The target is an FCP1 homology domain-containing protein from a Nitrospinota bacterium, possibly just one domain of it.

Target sequence: MNIFIFDVDDTLILHNQETNDYYNTYNDGELSKLVKTINVDHIYIYTNGTYSHGYGIVKNLLLNNIIPVNNIFGRDNNKYMKPDIRSYNNINEIINNRISNKTKKIYFFDDLIENLVTAKQIGWKTIWISPDFVDKPYYIDYAFPNIFQALMYFTEMI

Starting binder, a 74-residue minibinder: MSDLGSGDGGRRLRAARREIKRLLVRYAPLPEDERDRRTAEAYDQIEDPRIREAFANIVDAEFGPELAALLRRR

Predicted starting complex, target first:
Amino acid sequence: MNIFIFDVDDTLILHNQETNDYYNTYNDGELSKLVKTINVDHIYIYTNGTYSHGYGIVKNLLLNNIIPVNNIFGRDNNKYMKPDIRSYNNINEIINNRISNKTKKIYFFDDLIENLVTAKQIGWKTIWISPDFVDKPYYIDYAFPNIFQALMYFTEMI
Amino acid sequence: MSDLGSGDGGRRLRAARREIKRLLVRYAPLPEDERDRRTAEAYDQIEDPRIREAFANIVDAEFGPELAALLRRR
């Protein structure tokens, strides 16, 4: 069973980036189309922003038909924030209660290395989204310059 | 001043965004009035308009639009 957990800001959408940086706040539908091609069973949002911010971005990206509202975690509906391990343990417990007695592969996408370090400590696969991706630390599993290149890879690999 | 849209400018703005996010994580558990006061004090130390806009945008996402609007008026 494959589970994706997405950070929002500077991961699903890029803020104040170079020309030709991928700004996903406008709706051309390409991100939503790509996500639908991936062999992923459940998708979650995990942001240090508010729930309302995370939900608004999911809607603007046309992901709201494939990401249930109960799969969106912001700072105001999760007791702790990244990179505090207690925040990850809470999300992990929720997922395990929803999906019992199955082997799960959890893939976590974030732009901040410290958030990925904590994710790796709890056994999540770590995907760094950054234009600086060639500088990936050895202890991070994957790196890509943007979310589209990451998702194209996983279309092929899972 | 470098072009933040390409090369070293883009890298510098991304680094600034990362540092702002780290700072706001430190402020988030404070009582709301202390959190907001420290956030405004940190914002006031930033001179670069592009970094100030990034700061306000991150505050909007993490602490809400009311504080972000107050910061943008400063």

Structures and binding changes alike are computed here, not measured in the lab.

The binder's first helix faces an acidic stretch of the target, where R11, R14, R17, K21 and R22 form salt bridges among the target's D9-adjacent D10, D111, E114, D132 and D135. Binder A28 rests on target M81, while A61 and E62 in the third helix meet the target's N48–T50 loop and H53.

## Mutant 1: R18→E/K21→H

Binder R18 lies against target L112. K21 also touches L112, forms salt bridges with target D10 and D111, and hydrogen-bonds to the backbone of D9. Predicted binding is far weaker, so the starting design remains the baseline. The mutant has no reliable pose. Trading two positive charges for an acid and a mostly neutral histidine probably suits these aspartates poorly.

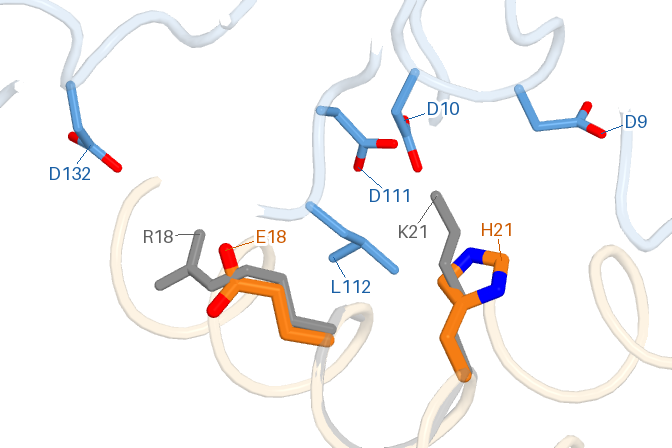
K21→H/R18→E overlaid on the earlier pose near target D9, D10, D111 and L112, with old side chains gray, new ones orange and target residues blue. Dashes in these pictures mark polar contacts in a single prediction; the discussion ignores those that don't recur across predictions.

## Mutant 2: R14→S/K21→R

Binder R14 touches target P131 and pairs with D132, while K21 sits among D9, D10 and D111. The pair is predicted to diminish binding sharply and is dropped. No convincing placement emerges. Arginine keeps the charge at 21, but its broad tip may not fit where lysine does; the loss of R14 could also contribute.

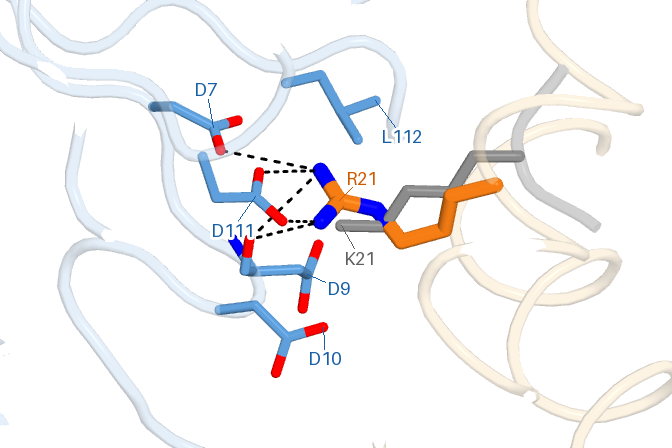
K21→R beside target D7, D9, D10, D111 and L112.

## Mutant 3: R22→Y/A28→R

Binder R22 forms a salt bridge with target E114, and A28 rests on M81. Predicted binding falls steeply, and the baseline stands. The mutant's position is uncertain. Tyrosine cannot replace the charge pair, and arginine may be too large for the alanine's place.

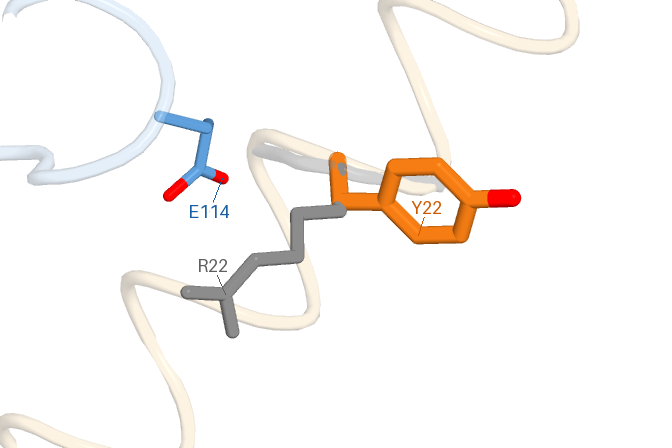
R22→Y overlaid on the earlier pose, next to target E114.

## Mutant 4: R26→V/E62→Q

Binder R26 has no lasting target contact, whereas E62 lies against target N48 and G49. These swaps are predicted to boost binding, and both enter the baseline. Q62 keeps the N48 contact and makes a backbone hydrogen bond to target R75; V26 stays clear of the target. A neutral side chain may settle against this loop more easily than an acid, though an indirect effect of V26 is possible.

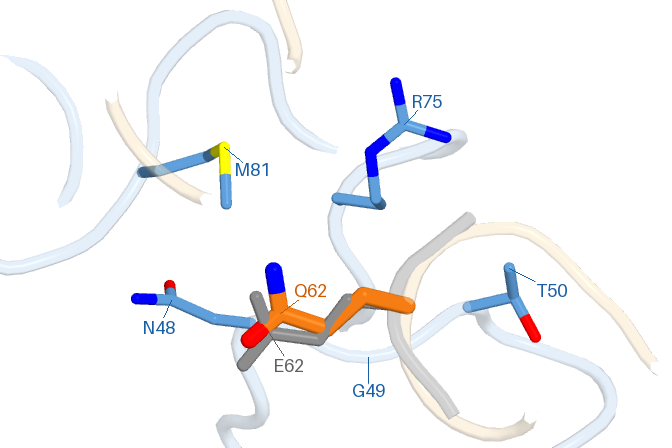
E62→Q among target N48, G49, T50, R75 and M81.

## Mutant 5: R11→I/E53→R

In the baseline, binder R11 pairs with target D132 and binder E53 touches target N20. Predicted binding is much weaker, and neither swap is kept. The binder shifts, leaving both new residues without a stable contact. The lost contacts or the charge reversal at 53 could be responsible.

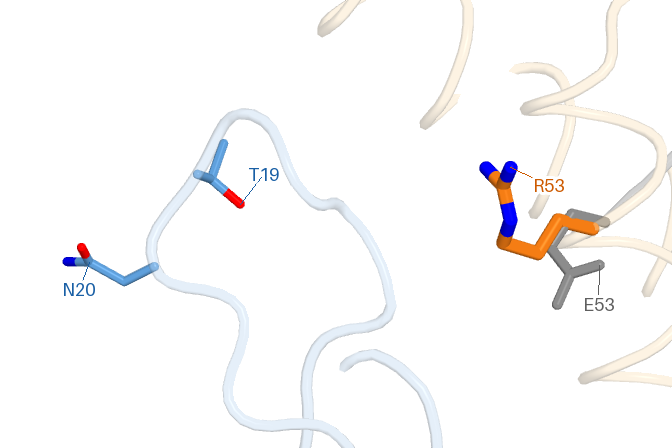
E53→R near target T19 and N20.

## Mutant 6: L4→Y/Q62→Y

Binder L4, in the opening loop, makes no consistent contact; Q62 meets target N48 and R75. Predicted binding is stronger, making this the new baseline. Y62 retains the backbone hydrogen bond to R75 and lies against N48, G49 and M81, while Y4 only grazes target N16. The ring's broader coverage is the likelier source of the gain, although the swaps are not separated here.

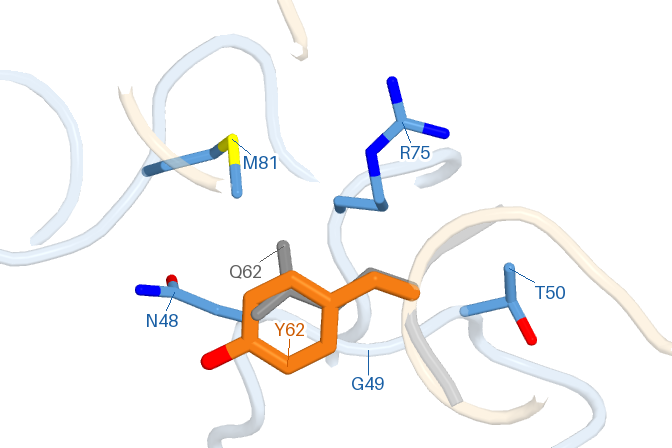
Q62→Y among target N48, G49, T50, R75 and M81.

## Mutant 7: R17→L/R35→Y

Binder R17 forms a salt bridge with target D10 and a hydrogen bond with H15, touching both. R35 sits near the like-charged target R75. The mutant is predicted to diminish binding greatly and is set aside. The pose moves, neither new residue holds a contact, and binder K21 leaves target L112. Leucine's inability to hydrogen-bond may outweigh any relief of repulsion at 35.

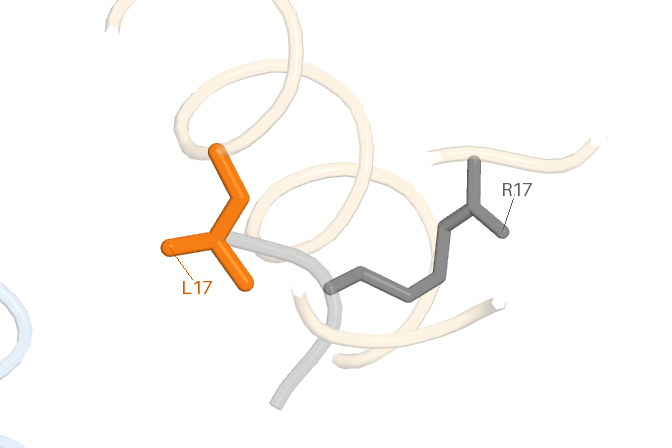
R17→L, with the old binder overlaid on the new pose and no target residue close enough to draw.

## Mutant 8: R17→E/N57→L

Binder R17 engages target D10 and H15, and N57 just brushes target Y23. Predicted binding is about the same, so the baseline stays. E17 still hydrogen-bonds to H15 despite facing the like charge of D10, and L57 settles on target D21 and Y22. Binder L13 and E53 also gain contacts, with target Q17 and N20. The added packing may offset the lost salt bridge, or the H15 bond may matter more than charge.

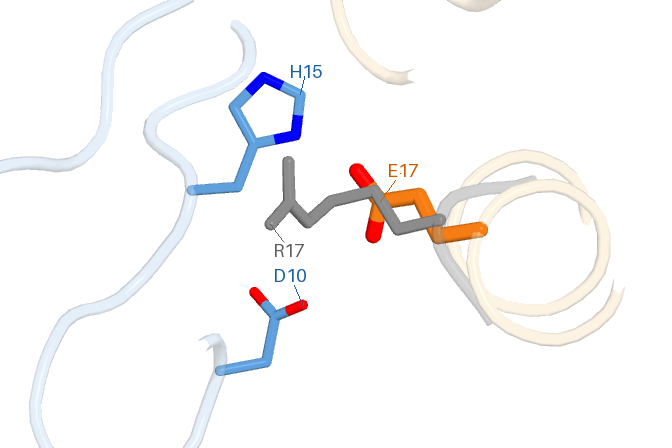
R17→E beside target D10 and H15.

## Mutant 9: G5→S/R50→K

Neither binder G5, in the loop, nor R50, in the third helix, touches the target consistently. Predicted binding hardly moves, and the swaps are not adopted. S5 remains free and K50 only skims target Q17, E18 and N20, which is probably too little to matter.

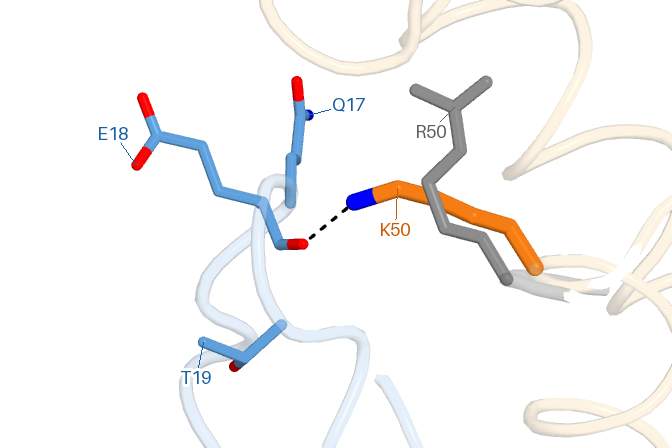
R50→K near target Q17, E18 and T19.

## Mutant 10: S2→P/R50→K

Binder S2 and R50 both lack a regular partner on the target. Predicted binding is essentially unchanged, as is the baseline. P2 lies against target Y26, K50 makes no lasting contact, and binder R22 gains packing with target E114. A contact from a presumably flexible end seems to add little.

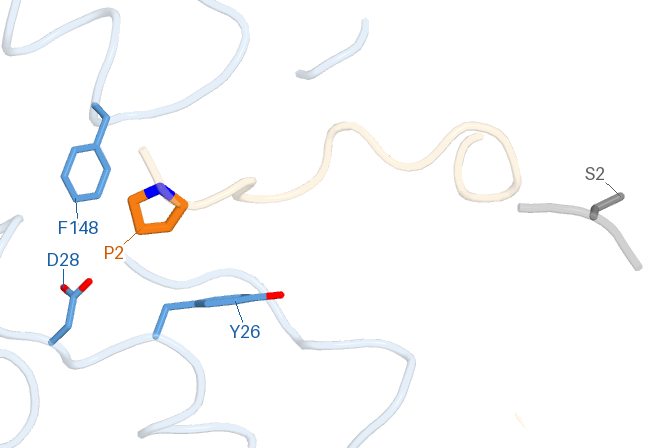
S2→P near target Y26, D28 and F148, with the old binder overlaid on the new pose.

## Mutant 11: R14→H/Y62→T

Binder R14 meets target P131 and D132; Y62 covers N48, G49 and M81 and bonds to R75. Predicted binding holds level, and the baseline is retained. H14 touches target D10 and P131, while T62 only brushes its surroundings. Binder R11 gains packing and a backbone hydrogen bond with P131, and R22 packs against E114, which may compensate for the missing ring and salt bridge.

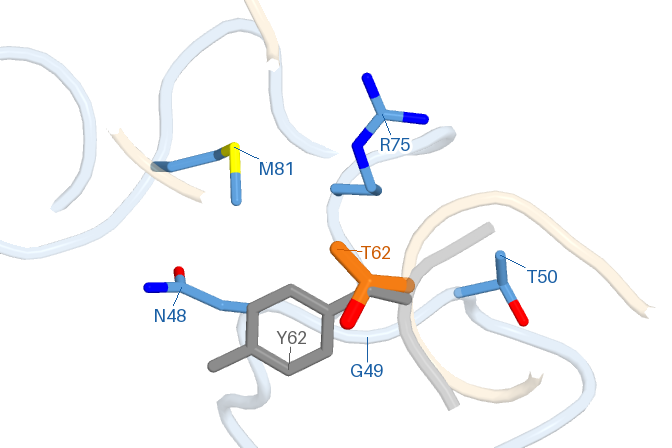
Y62→T among target N48, G49, T50, R75 and M81.

## Mutant 12: G5→E/A54→R

Binder G5 and A54 have no persistent target contacts. Together the swaps are predicted to diminish binding heavily, and both are discarded. R54 hydrogen-bonds to target N20, and E5 finds no partner. These contacts do not explain the drop.

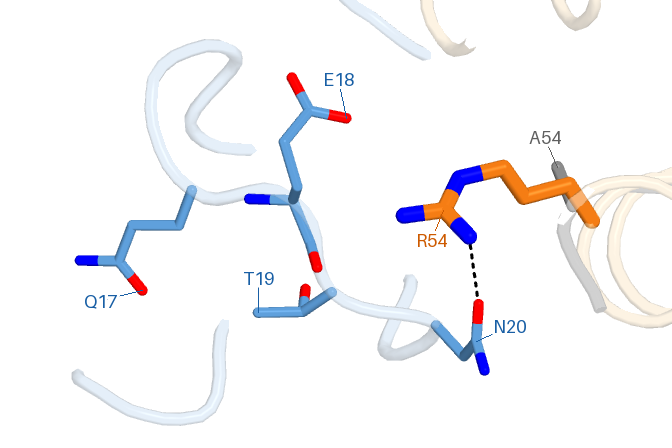
A54→R near target Q17, E18, T19 and N20.

## Mutant 13: E53→A/Y62→N

Binder E53 has no firm contact in this baseline, while Y62 spans target N48, G49, R75 and M81. Predicted binding is weaker, so the baseline holds. A53 grazes target N20, and N62 keeps only the backbone hydrogen bond to R75. Lost packing is a plausible cause, here without the extra contacts that accompanied T62, though A53 may share the blame.

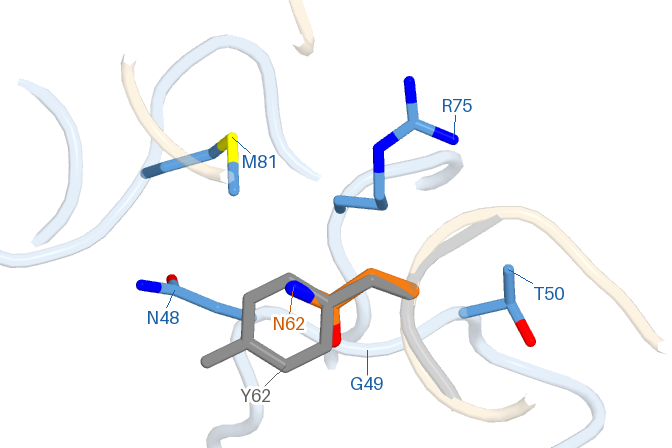
Y62→N among target N48, G49, T50, R75 and M81.

## Mutant 14: Y4→F/R14→A

Binder Y4 lightly touches target N16, and R14 contacts P131 and D132. No real change in binding is predicted, and the baseline carries on. F4 has no stable contact, A14 still touches P131, and binder R22 adds packing on target E114. The salt bridge from 14 appears dispensable, which points toward K21→R as the trouble in mutant 2.

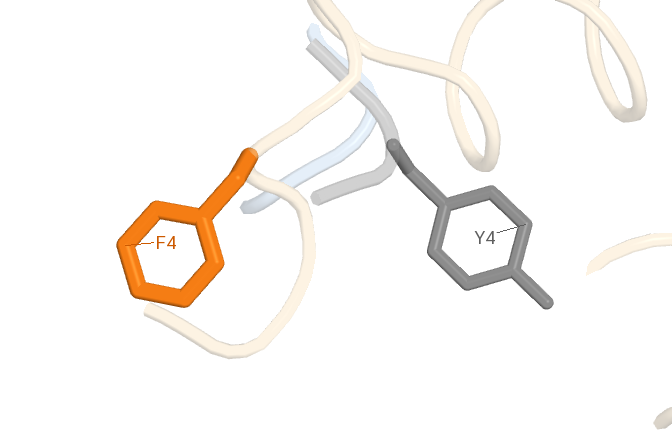
Y4→F, with the old binder overlaid on the new pose and no target residue near enough to draw.

## Mutant 15: A28→K/P49→F

Binder A28 sits on target M81, while P49, in the third helix, has no steady partner. Predicted binding is far weaker, and the pair is rejected. No dependable pose is found. As in mutant 3, a long positive side chain at 28 may be crowded or repelled by target R75 and K79, but replacing the proline could also disturb the binder.

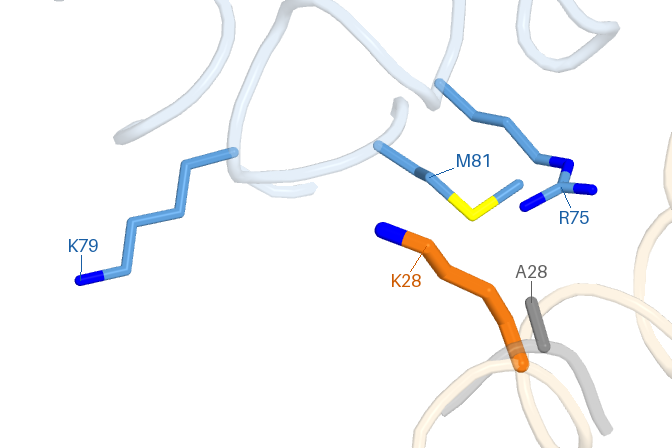
A28→K near target R75, K79 and M81.

## Mutant 16: R11→F/R17→K

Binder R11 pairs with target D132, and R17 with D10 and H15. Predicted binding stays comparable, so neither swap is carried forward. F11 lies against D132, while K17 preserves the D10 salt bridge and hydrogen-bonds to the H15 backbone. Lysine appears to do arginine's job, and packing may stand in for charge at 11.

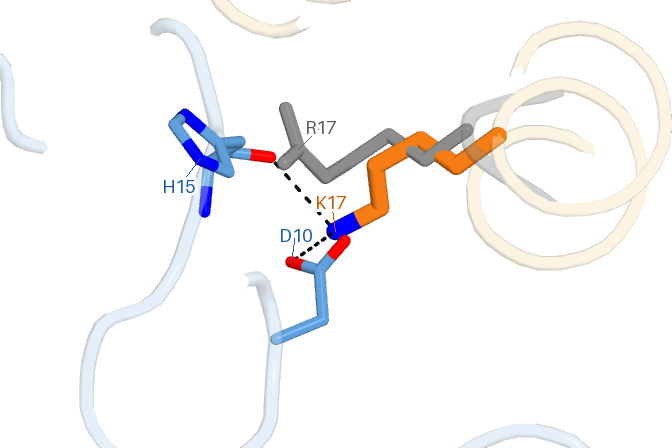
R17→K beside target D10 and H15.

## The resulting design

The best design is mutant 6, which differs from the start by L4→Y/R26→V/E62→Y. Its predicted binding is far stronger than the starting design's, and its interface is modelled with confidence.

Final binder: MSDYGSGDGGRRLRAARREIKRLLVVYAPLPEDERDRRTAEAYDQIEDPRIREAFANIVDAYFGPELAALLRRR

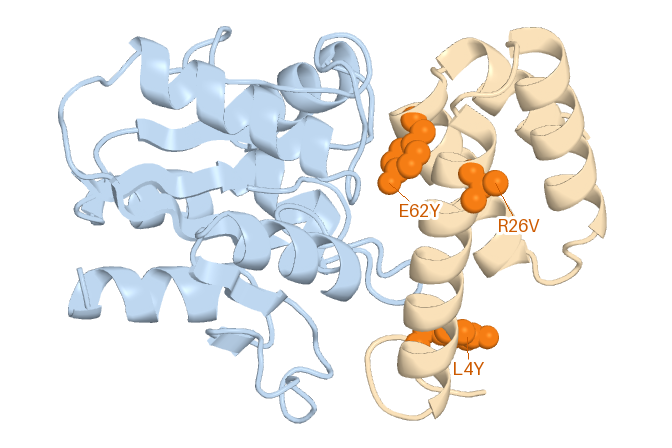
The final complex, with the target pale blue, the binder pale orange and side chains that differ from the start as orange spheres.

## What this target wants

The predictions favor a positively charged first helix facing the target's acidic loops. Lysine at binder 21, reaching target D9, D10 and D111, looks especially worth keeping. Position 17 seems to need a side chain that can hydrogen-bond to target H15, while 14 accepts histidine or alanine and 11 accepts phenylalanine. R18 and R22, facing target L112 and E114, were replaced only in mutants with much weaker predicted binding.

At the other patch, the predictions favor a small residue at binder 28 against target M81, and tyrosine at 62 across N48, G49 and M81, although threonine is tolerated in one pairing. Its neighbors A61 and F63 add contacts with target T50, H53 and R75.

They disfavor replacing K21, leucine at 17, long positive side chains at 28, and arginine at 53 or 54. Every mutant carries two swaps, so each of these cautions is an inference from pairs.